Researcher: The target is a cyclase/dehydrase with this sequence: MTELKYEQGPSTEAEILVAAEPAAVWPLVCDINLPARFSTEFQGGDWLDGAAEPAAGCRFTGRNEHEAIGRWETVSTIVDFQRERLFAWVVGDPANPSAQWRFELSAGEGGTVLRQSVRLGPGPSGLTPAIRSMPEKEDRIIRRRLAELNRNMASTIEGIKALAEERG

The starting minibinder is: QSSAARADKDGDFSKDVVLDAYIYFHYFAQINRGSGLSPLELLEAHLDVLGLTDRQRKNLRAELRKKMAQ

Here is the predicted structure of the unmutated complex.
């Protein structure tokens, strides 16, 4: 297994089959506050600039906490939005973001495949100072953070599945 | 239950837990880069976040200060 390097855009993903149509899943995906019900890190957010509905260019805040890091805020920008198919956003400077996130819907047997993924970078992030301080531990630093993110992503899409199937 | 809070009953931390705590310390320091706090003040503020017993705090401080000196 190749050691991970931040400059290569390391990523992780989670996916789940939802026994519901994309139309039932999509409103849950678009609710930027829904992950706060399932993720331990994300605590909620607010739309900026008077946005009422998601669209490319819209921005939202995120309030985050981690028992070993503390609390911090993010600003995210939607970079691609395709009804019932794709909701993609970046964290921080859109020209050089710290992270790139997406939700994707696709057809699956008896329903919808819901996938969430994240790619670190290419711009600096909270990992960058630790990597700079301990370059020999870069792979471990990245893998540990991706594992934490993956757990929260898995919890989030599992929660969305349960809600969509109740409505469905 | 942060990884930095996983110590044995004597408040000793494994090397992996110390490394993780040091990684998280850098994250914490970056979040607070505008605070005006010195590195040692940032370390104490970080230890406050971790919810440690007095013994755990003493031991982890010593380990993190070793890392900072390298």
């Amino acid at each position: 297994m190749t050691e991970l390097k931040y400059e290569q855009g390391p990523s992780t993903e989670a996916e789940i089959l939802v026994a519901a149509e994309p139309a039932a899943v999509w409103p849950l995906v678009c609710d930027i506050n829904l992950p706060a019900r399932f993720s331990t890190e994300f605590q909620g957010g607010d739309w900026l600039d008077g946005a009422a509905e998601p669209a490319a260019g819209c921005r939202f805040t995120g309030r985050n906490e981690h028992e070993a890091i503390g609390r911090w805020e993010t600003v995210s920008t939607i970079v691609d939005f395709q009804r019932e198919r794709l909701f993609a956003w970046v964290v921080g400077d859109p020209a050089n973001p710290s992270a790139q996130w997406r939700f994707e819907l696709s057809a699956g047997e008896g329903g919808t495949v819901l996938r969430q993924s994240v790619r670190l970078g290419p711009g600096p992030s909270g990992l960058t100072p630790a990597i700079r301080s301990m370059p020999e531990k870069e792979d471990r630093i990245i893998r540990r953070r991706l594992a934490e993110l993956n757990r929260n992503m898995a919890s989030t899409i599992e929660g969305i599945k349960a809600l969509a199937e109740e409505r469905g | 239950q942060s990884s930095a809070a996983r110590a044995d009953k004597d408040g000793d931390f494994s090397k992996d837990v110390v490394l993780d705590a040091y990684i998280y310390f850098h994250y914490f320091a970056q979040i607070n880069r505008g605070s005006g706090l010195s590195p040692l003040e940032l370390l104490e503020a970080h230890l406050d976040v971790l919810g440690l017993t007095d013994r755990q705090r003493k031991n982890l401080r010593a380990e993190l200060r070793k890392k900072m000196a390298q």

Modeller: Every structure and outcome here comes from computational prediction, not from an experiment.

Researcher: What does Y27S, in the binder's first helix, do?

Modeller: It ranks far lower than the starting design. Y27 rests against the target's I69, G126 and L127, and with serine the binder cannot be placed reliably. Serine is probably too small to cover that largely nonpolar patch.

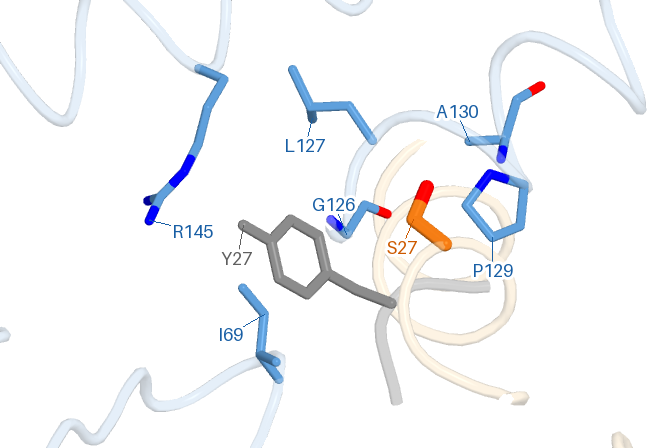
Y27S overlaid on the earlier pose, with the old side chain gray, the new one orange, and target residues including I69, G126 and L127 blue. Throughout, dashed lines are the polar contacts of just the one model drawn; the text follows the consensus of the predictions, so the two can differ.

Researcher: And I31M, a turn further along?

Modeller: That ranks lower. I31 leans on the target's W72, while the methionine variant has no dependable binding position. A compact, branched side chain may suit the indole ring better than a long, flexible one.

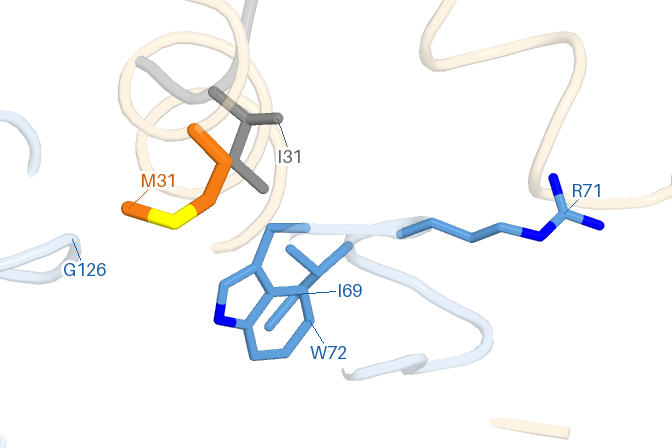
I31M beside target I69, R71, W72 and G126.

Researcher: What about D20Q, in the same helix?

Modeller: It is expected to reduce affinity sharply. D20 forms salt bridges with the target's R140 and R144. Glutamine removes the charge, which may contribute, but the complex becomes too uncertain to establish the cause.

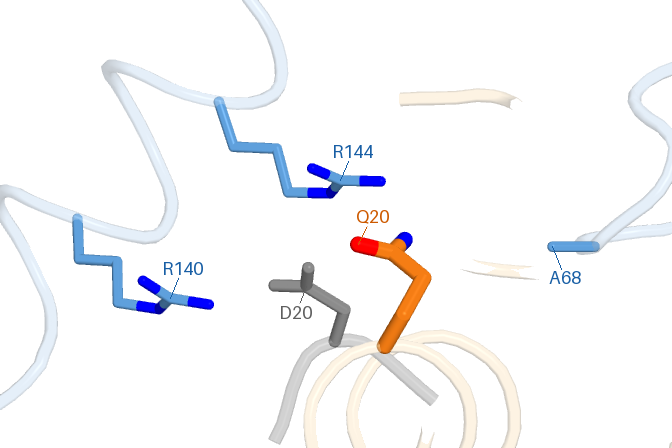
D20Q overlaid on the earlier pose, with target A68, R140 and R144.

Researcher: And D20Y?

Modeller: This too ranks far lower, leaving the starting design as the incumbent. A bulky, neutral ring replaces the small acid beside the target's arginines, and no trustworthy placement emerges. Size could matter as well as charge.

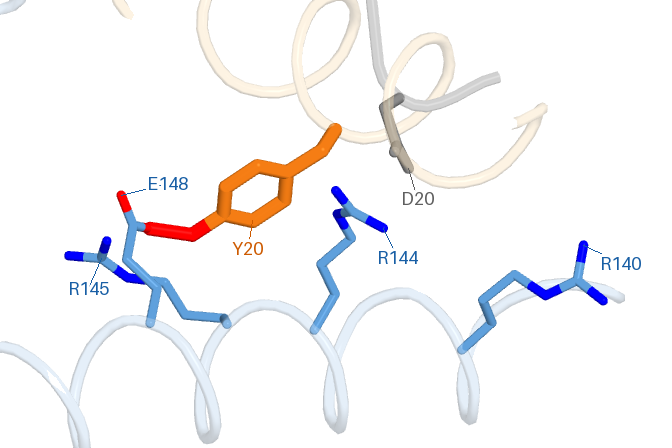
D20Y near target R140, R144, R145 and E148.

Researcher: How does Q30Y, late in the first helix, fare?

Modeller: It ranks far higher and becomes the incumbent. Glutamine contacts only the target's P129, whereas tyrosine also reaches the loop residues P124, S125 and G126. The broad ring plausibly suits a surface made of prolines and accessible backbone.

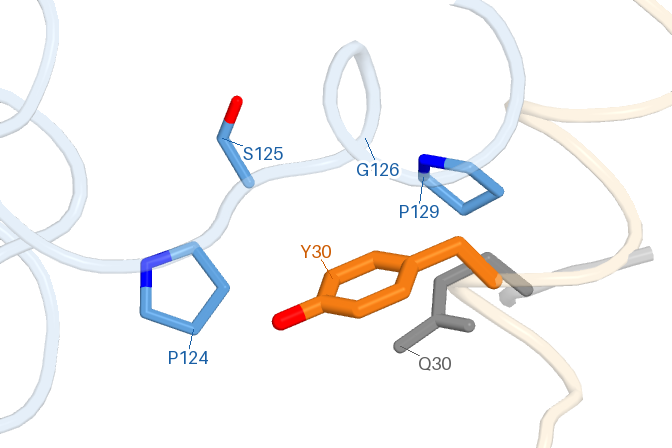
Q30Y with target P124, S125, G126 and P129.

Researcher: What does L19F, earlier in that helix, do?

Modeller: The ranking hardly moves, so leucine stays. Phenylalanine meets the same target residues, M134, K137 and R140, whose long side chains seem to accept either hydrophobic partner. The binder's D20 loses its salt bridge to R140 without an evident net cost.

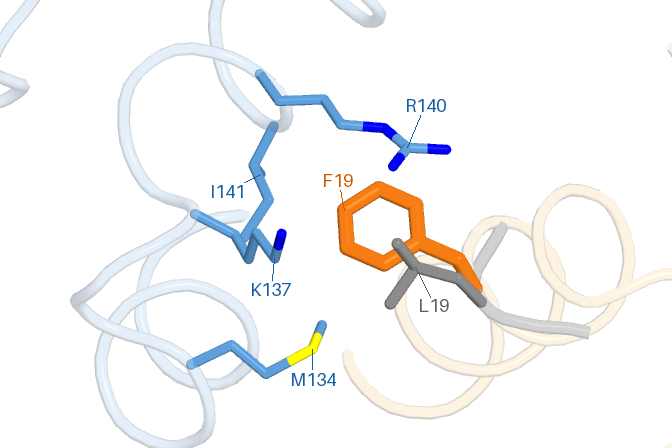
L19F among target M134, K137, R140 and I141.

Researcher: And D20Y/Y30M together?

Modeller: The pair ranks far below the incumbent, with no credible binding arrangement. It removes both the acid facing the target's arginines and the ring covering its P124 loop. D20Y is damaging alone in the starting design, but each mutation's share here is unknown.

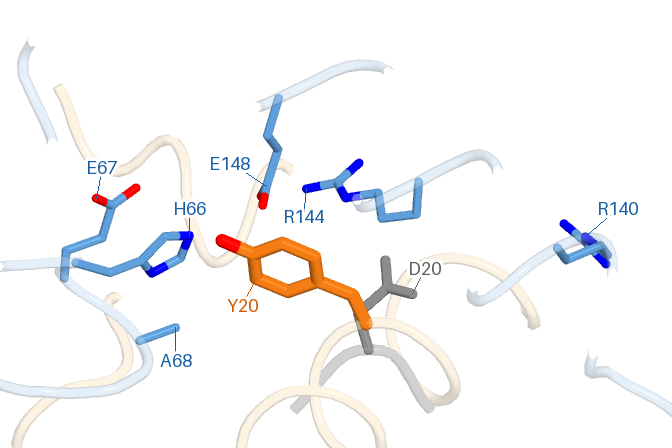
D20Y in the double variant, with target residues including R140, R144 and E148.

Researcher: What happens with I31A?

Modeller: Predicted affinity falls. Where isoleucine sits against the target's W72, alanine only grazes it. A methyl group is presumably too short to preserve that hydrophobic contact.

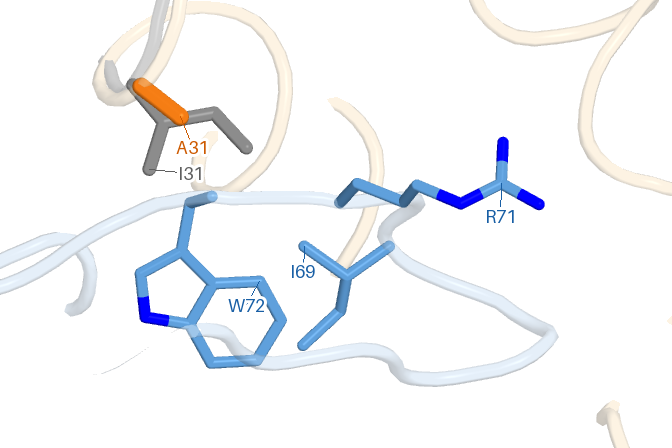
I31A beside target I69, R71 and W72.

Researcher: What about F28R, also in the first helix?

Modeller: It ranks far lower, although arginine engages the target's I69 more than phenylalanine does. Elsewhere, binder L19 loses target M134 and K137, and binder D20 loses its bridge to R140, while binder D16, Y22 and Y27 gain contacts. These mixed changes do not clearly explain the drop.

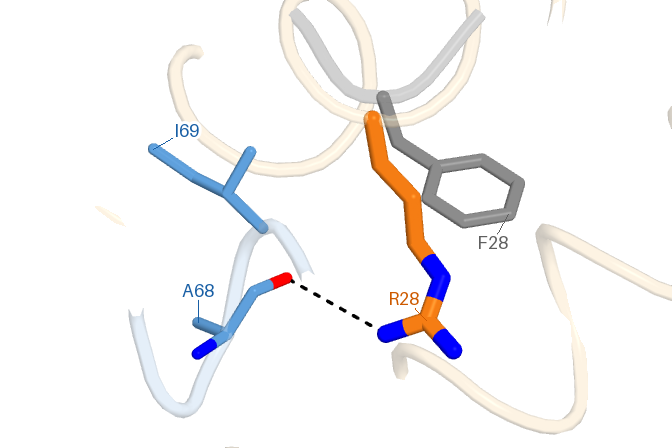
F28R with target A68 and I69.

Researcher: How does Y24R/Y30L compare?

Modeller: It is expected to reduce affinity greatly. Y24 lies against the target's H66, A68 and I69 and hydrogen-bonds to R144 and E148, while Y30 covers the target's P124 loop. The variant's geometry is unresolved. Lost ring surface or repulsion from R144 could contribute, but neither mutation is isolated.

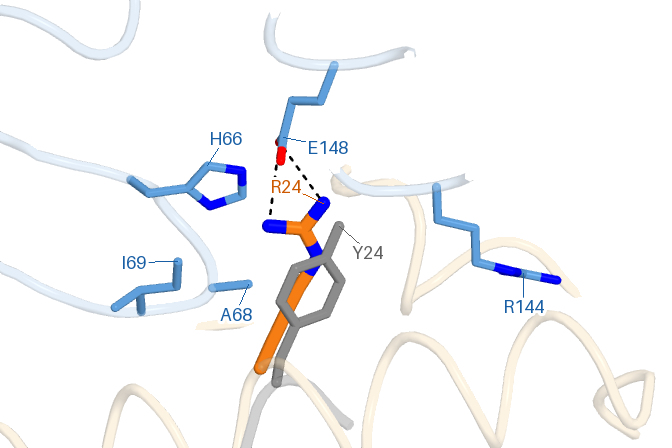
Y24R with target H66, A68, I69, R144 and E148.

Researcher: And S2H, in the binder's N-terminal loop?

Modeller: It ranks about level with the incumbent and is not kept. Serine and histidine both just brush the target's E67, so this side chain seems to matter little.

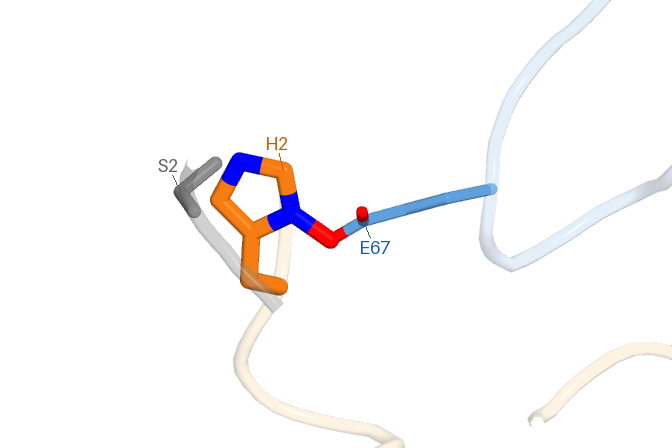
S2H near target E67, with the old binder overlaid on the new pose.

Researcher: What does L19F/I23V do in the first helix?

Modeller: It ranks higher, and both mutations carry forward. F19 keeps leucine's partners and adds the target's I141, while V23 retains I141 and adds A130. Binder Y22 gains a hydrogen bond to target S133, and binder D20 loses its bridge to R140. Since L19F alone is neutral, the gain appears to need valine, either by itself or by making room for the ring.

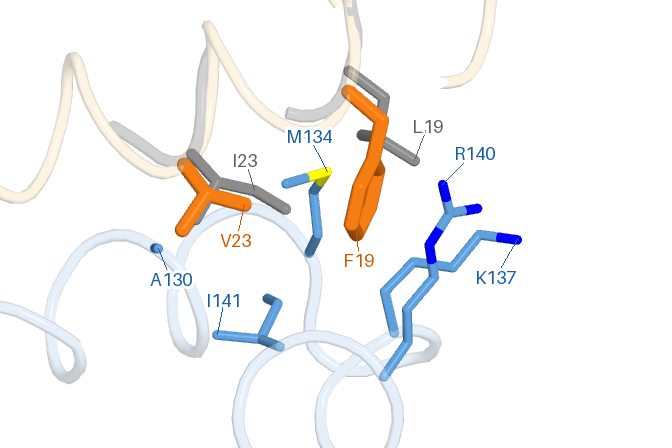
L19F/I23V among target A130, M134, K137, R140 and I141.

Researcher: And H26Q/Y27F, in the middle of that helix?

Modeller: Expected affinity is essentially unchanged, so the incumbent stays. Q26 still contacts the target's P129 and A130 but loses histidine's hydrogen bond to S133. F27 gives up tyrosine's hydrogen bond to target R145, keeps I69, G126 and L127, and adds W72. Taken with Y27S, this suggests the ring matters more than its hydroxyl.

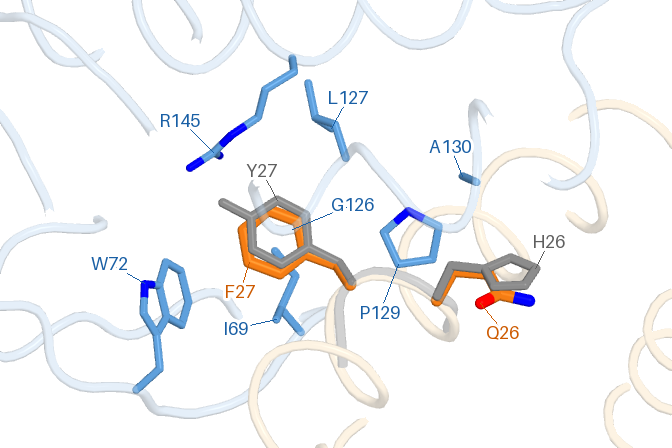
H26Q/Y27F with target residues including I69, W72, P129 and R145.

Researcher: What about R6Q, in the N-terminal loop?

Modeller: It makes no appreciable difference to the ranking and is not retained. Arginine only skims the target's E67, and glutamine has no persistent partner, so there is apparently little to lose.

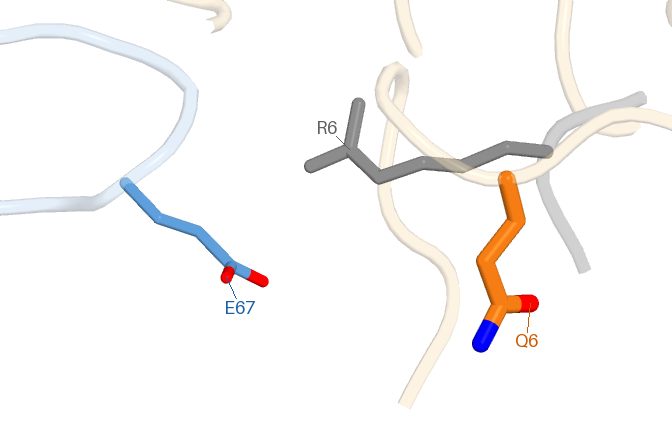
R6Q near target E67.

Researcher: And S3I, in the same loop?

Modeller: It is expected to enhance affinity and joins the incumbent. Serine has no lasting target contact at this stage, and isoleucine lightly touches the target's A68. Binder S2 gains a backbone hydrogen bond to target E67, though binder R6 comes near the like-charged R144. The loop may settle more favorably, but the contacts explain this only weakly.

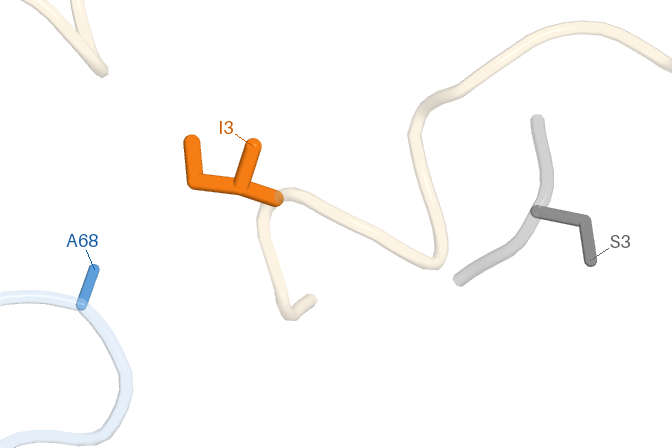
S3I near target A68, with the old binder overlaid on the new pose.

Researcher: How does D16I, early in the first helix, fare?

Modeller: It ranks far lower. The salt bridge to the target's R140 gives way to a glancing contact, and the binder shifts. Its D20, V23 and Y30 lose packing against target R144, A130 and P124, respectively. The aspartate may therefore help position the whole helix.

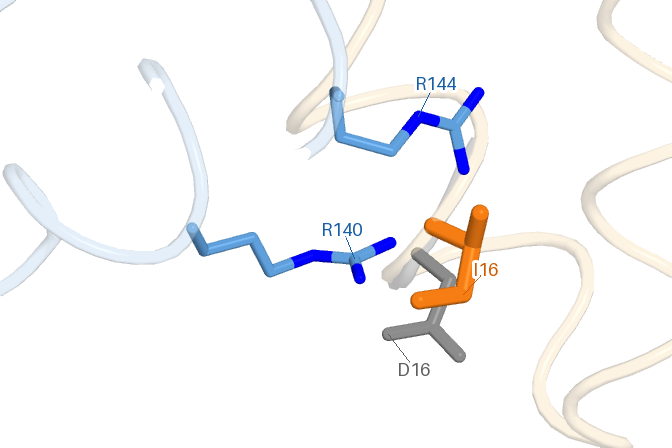
D16I with target R140 and R144.

Researcher: What happens with D20V/I31V?

Modeller: The ranking holds about steady, and neither is adopted. V20 loses the salt bridge but still lies against the target's R144, and V31 preserves the contact with target W72. Binder H26 gains a hydrogen bond to S133, while binder V23 and Y24 lose some packing. Charge at position 20 thus seems dispensable in this background, though the mutations could offset each other.

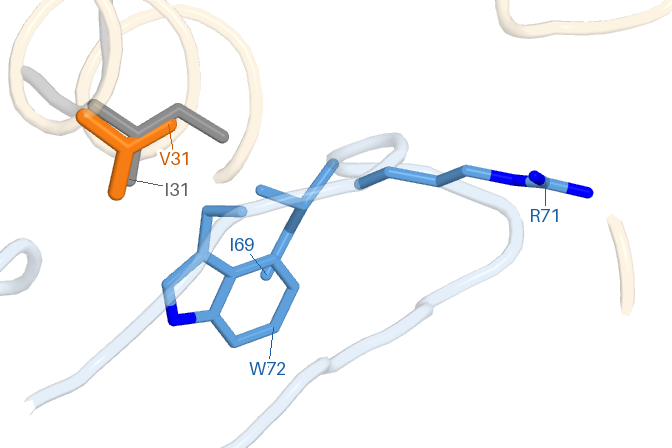
I31V beside target I69, R71 and W72.

Researcher: And D16Y/Y24W?

Modeller: Expected affinity drops steeply, and the binder's placement becomes unreliable. Tyrosine cannot replace D16's salt bridge to the target's R140, and tryptophan lacks the hydroxyl that suits Y24 to hydrogen bonding with target R144 and E148. Either loss, or the added bulk, could be responsible.

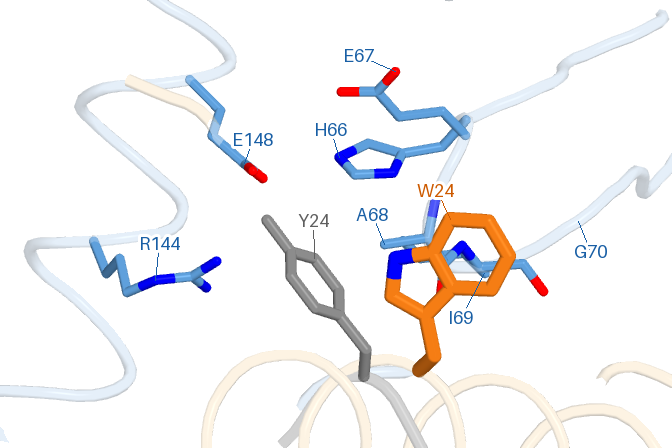
Y24W overlaid on the earlier pose, with target residues including H66, I69, R144 and E148.

Researcher: Which design ranks best overall?

Modeller: The S3I/L19F/I23V/Q30Y variant, which ranks far higher than the start and has a confidently predicted interface. Its sequence is: QSIAARADKDGDFSKDVVFDAYVYFHYFAYINRGSGLSPLELLEAHLDVLGLTDRQRKNLRAELRKKMAQ

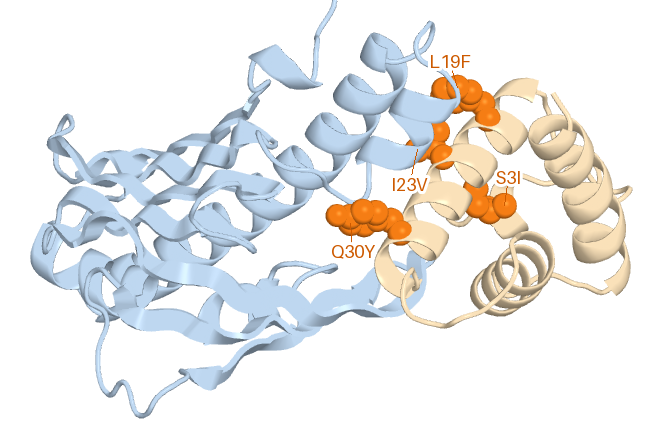
The final complex, with the target pale blue, the binder pale orange and the S3I/L19F/I23V/Q30Y side chains as orange spheres.

Researcher: What does this target want from a binder?

Modeller: The predictions favor an interface carried by the binder's first helix. It needs aromatic rings at 27, against target I69, G126 and L127, and at 30, over the P124 loop and P129. Binder position 31 suits a branched hydrophobic residue against W72, and F19 with V23 fits around target I141. Tyrosine at 24 looks worth keeping, although that evidence comes from paired mutations. Outside the helix, isoleucine is favored at 3.

Facing the target's R140 and R144, the predictions favor aspartate at 16 and a compact residue at 20, either aspartate or possibly valine. They argue against isoleucine at 16, glutamine or tyrosine at 20, serine at 27, arginine at 28, and alanine or methionine at 31.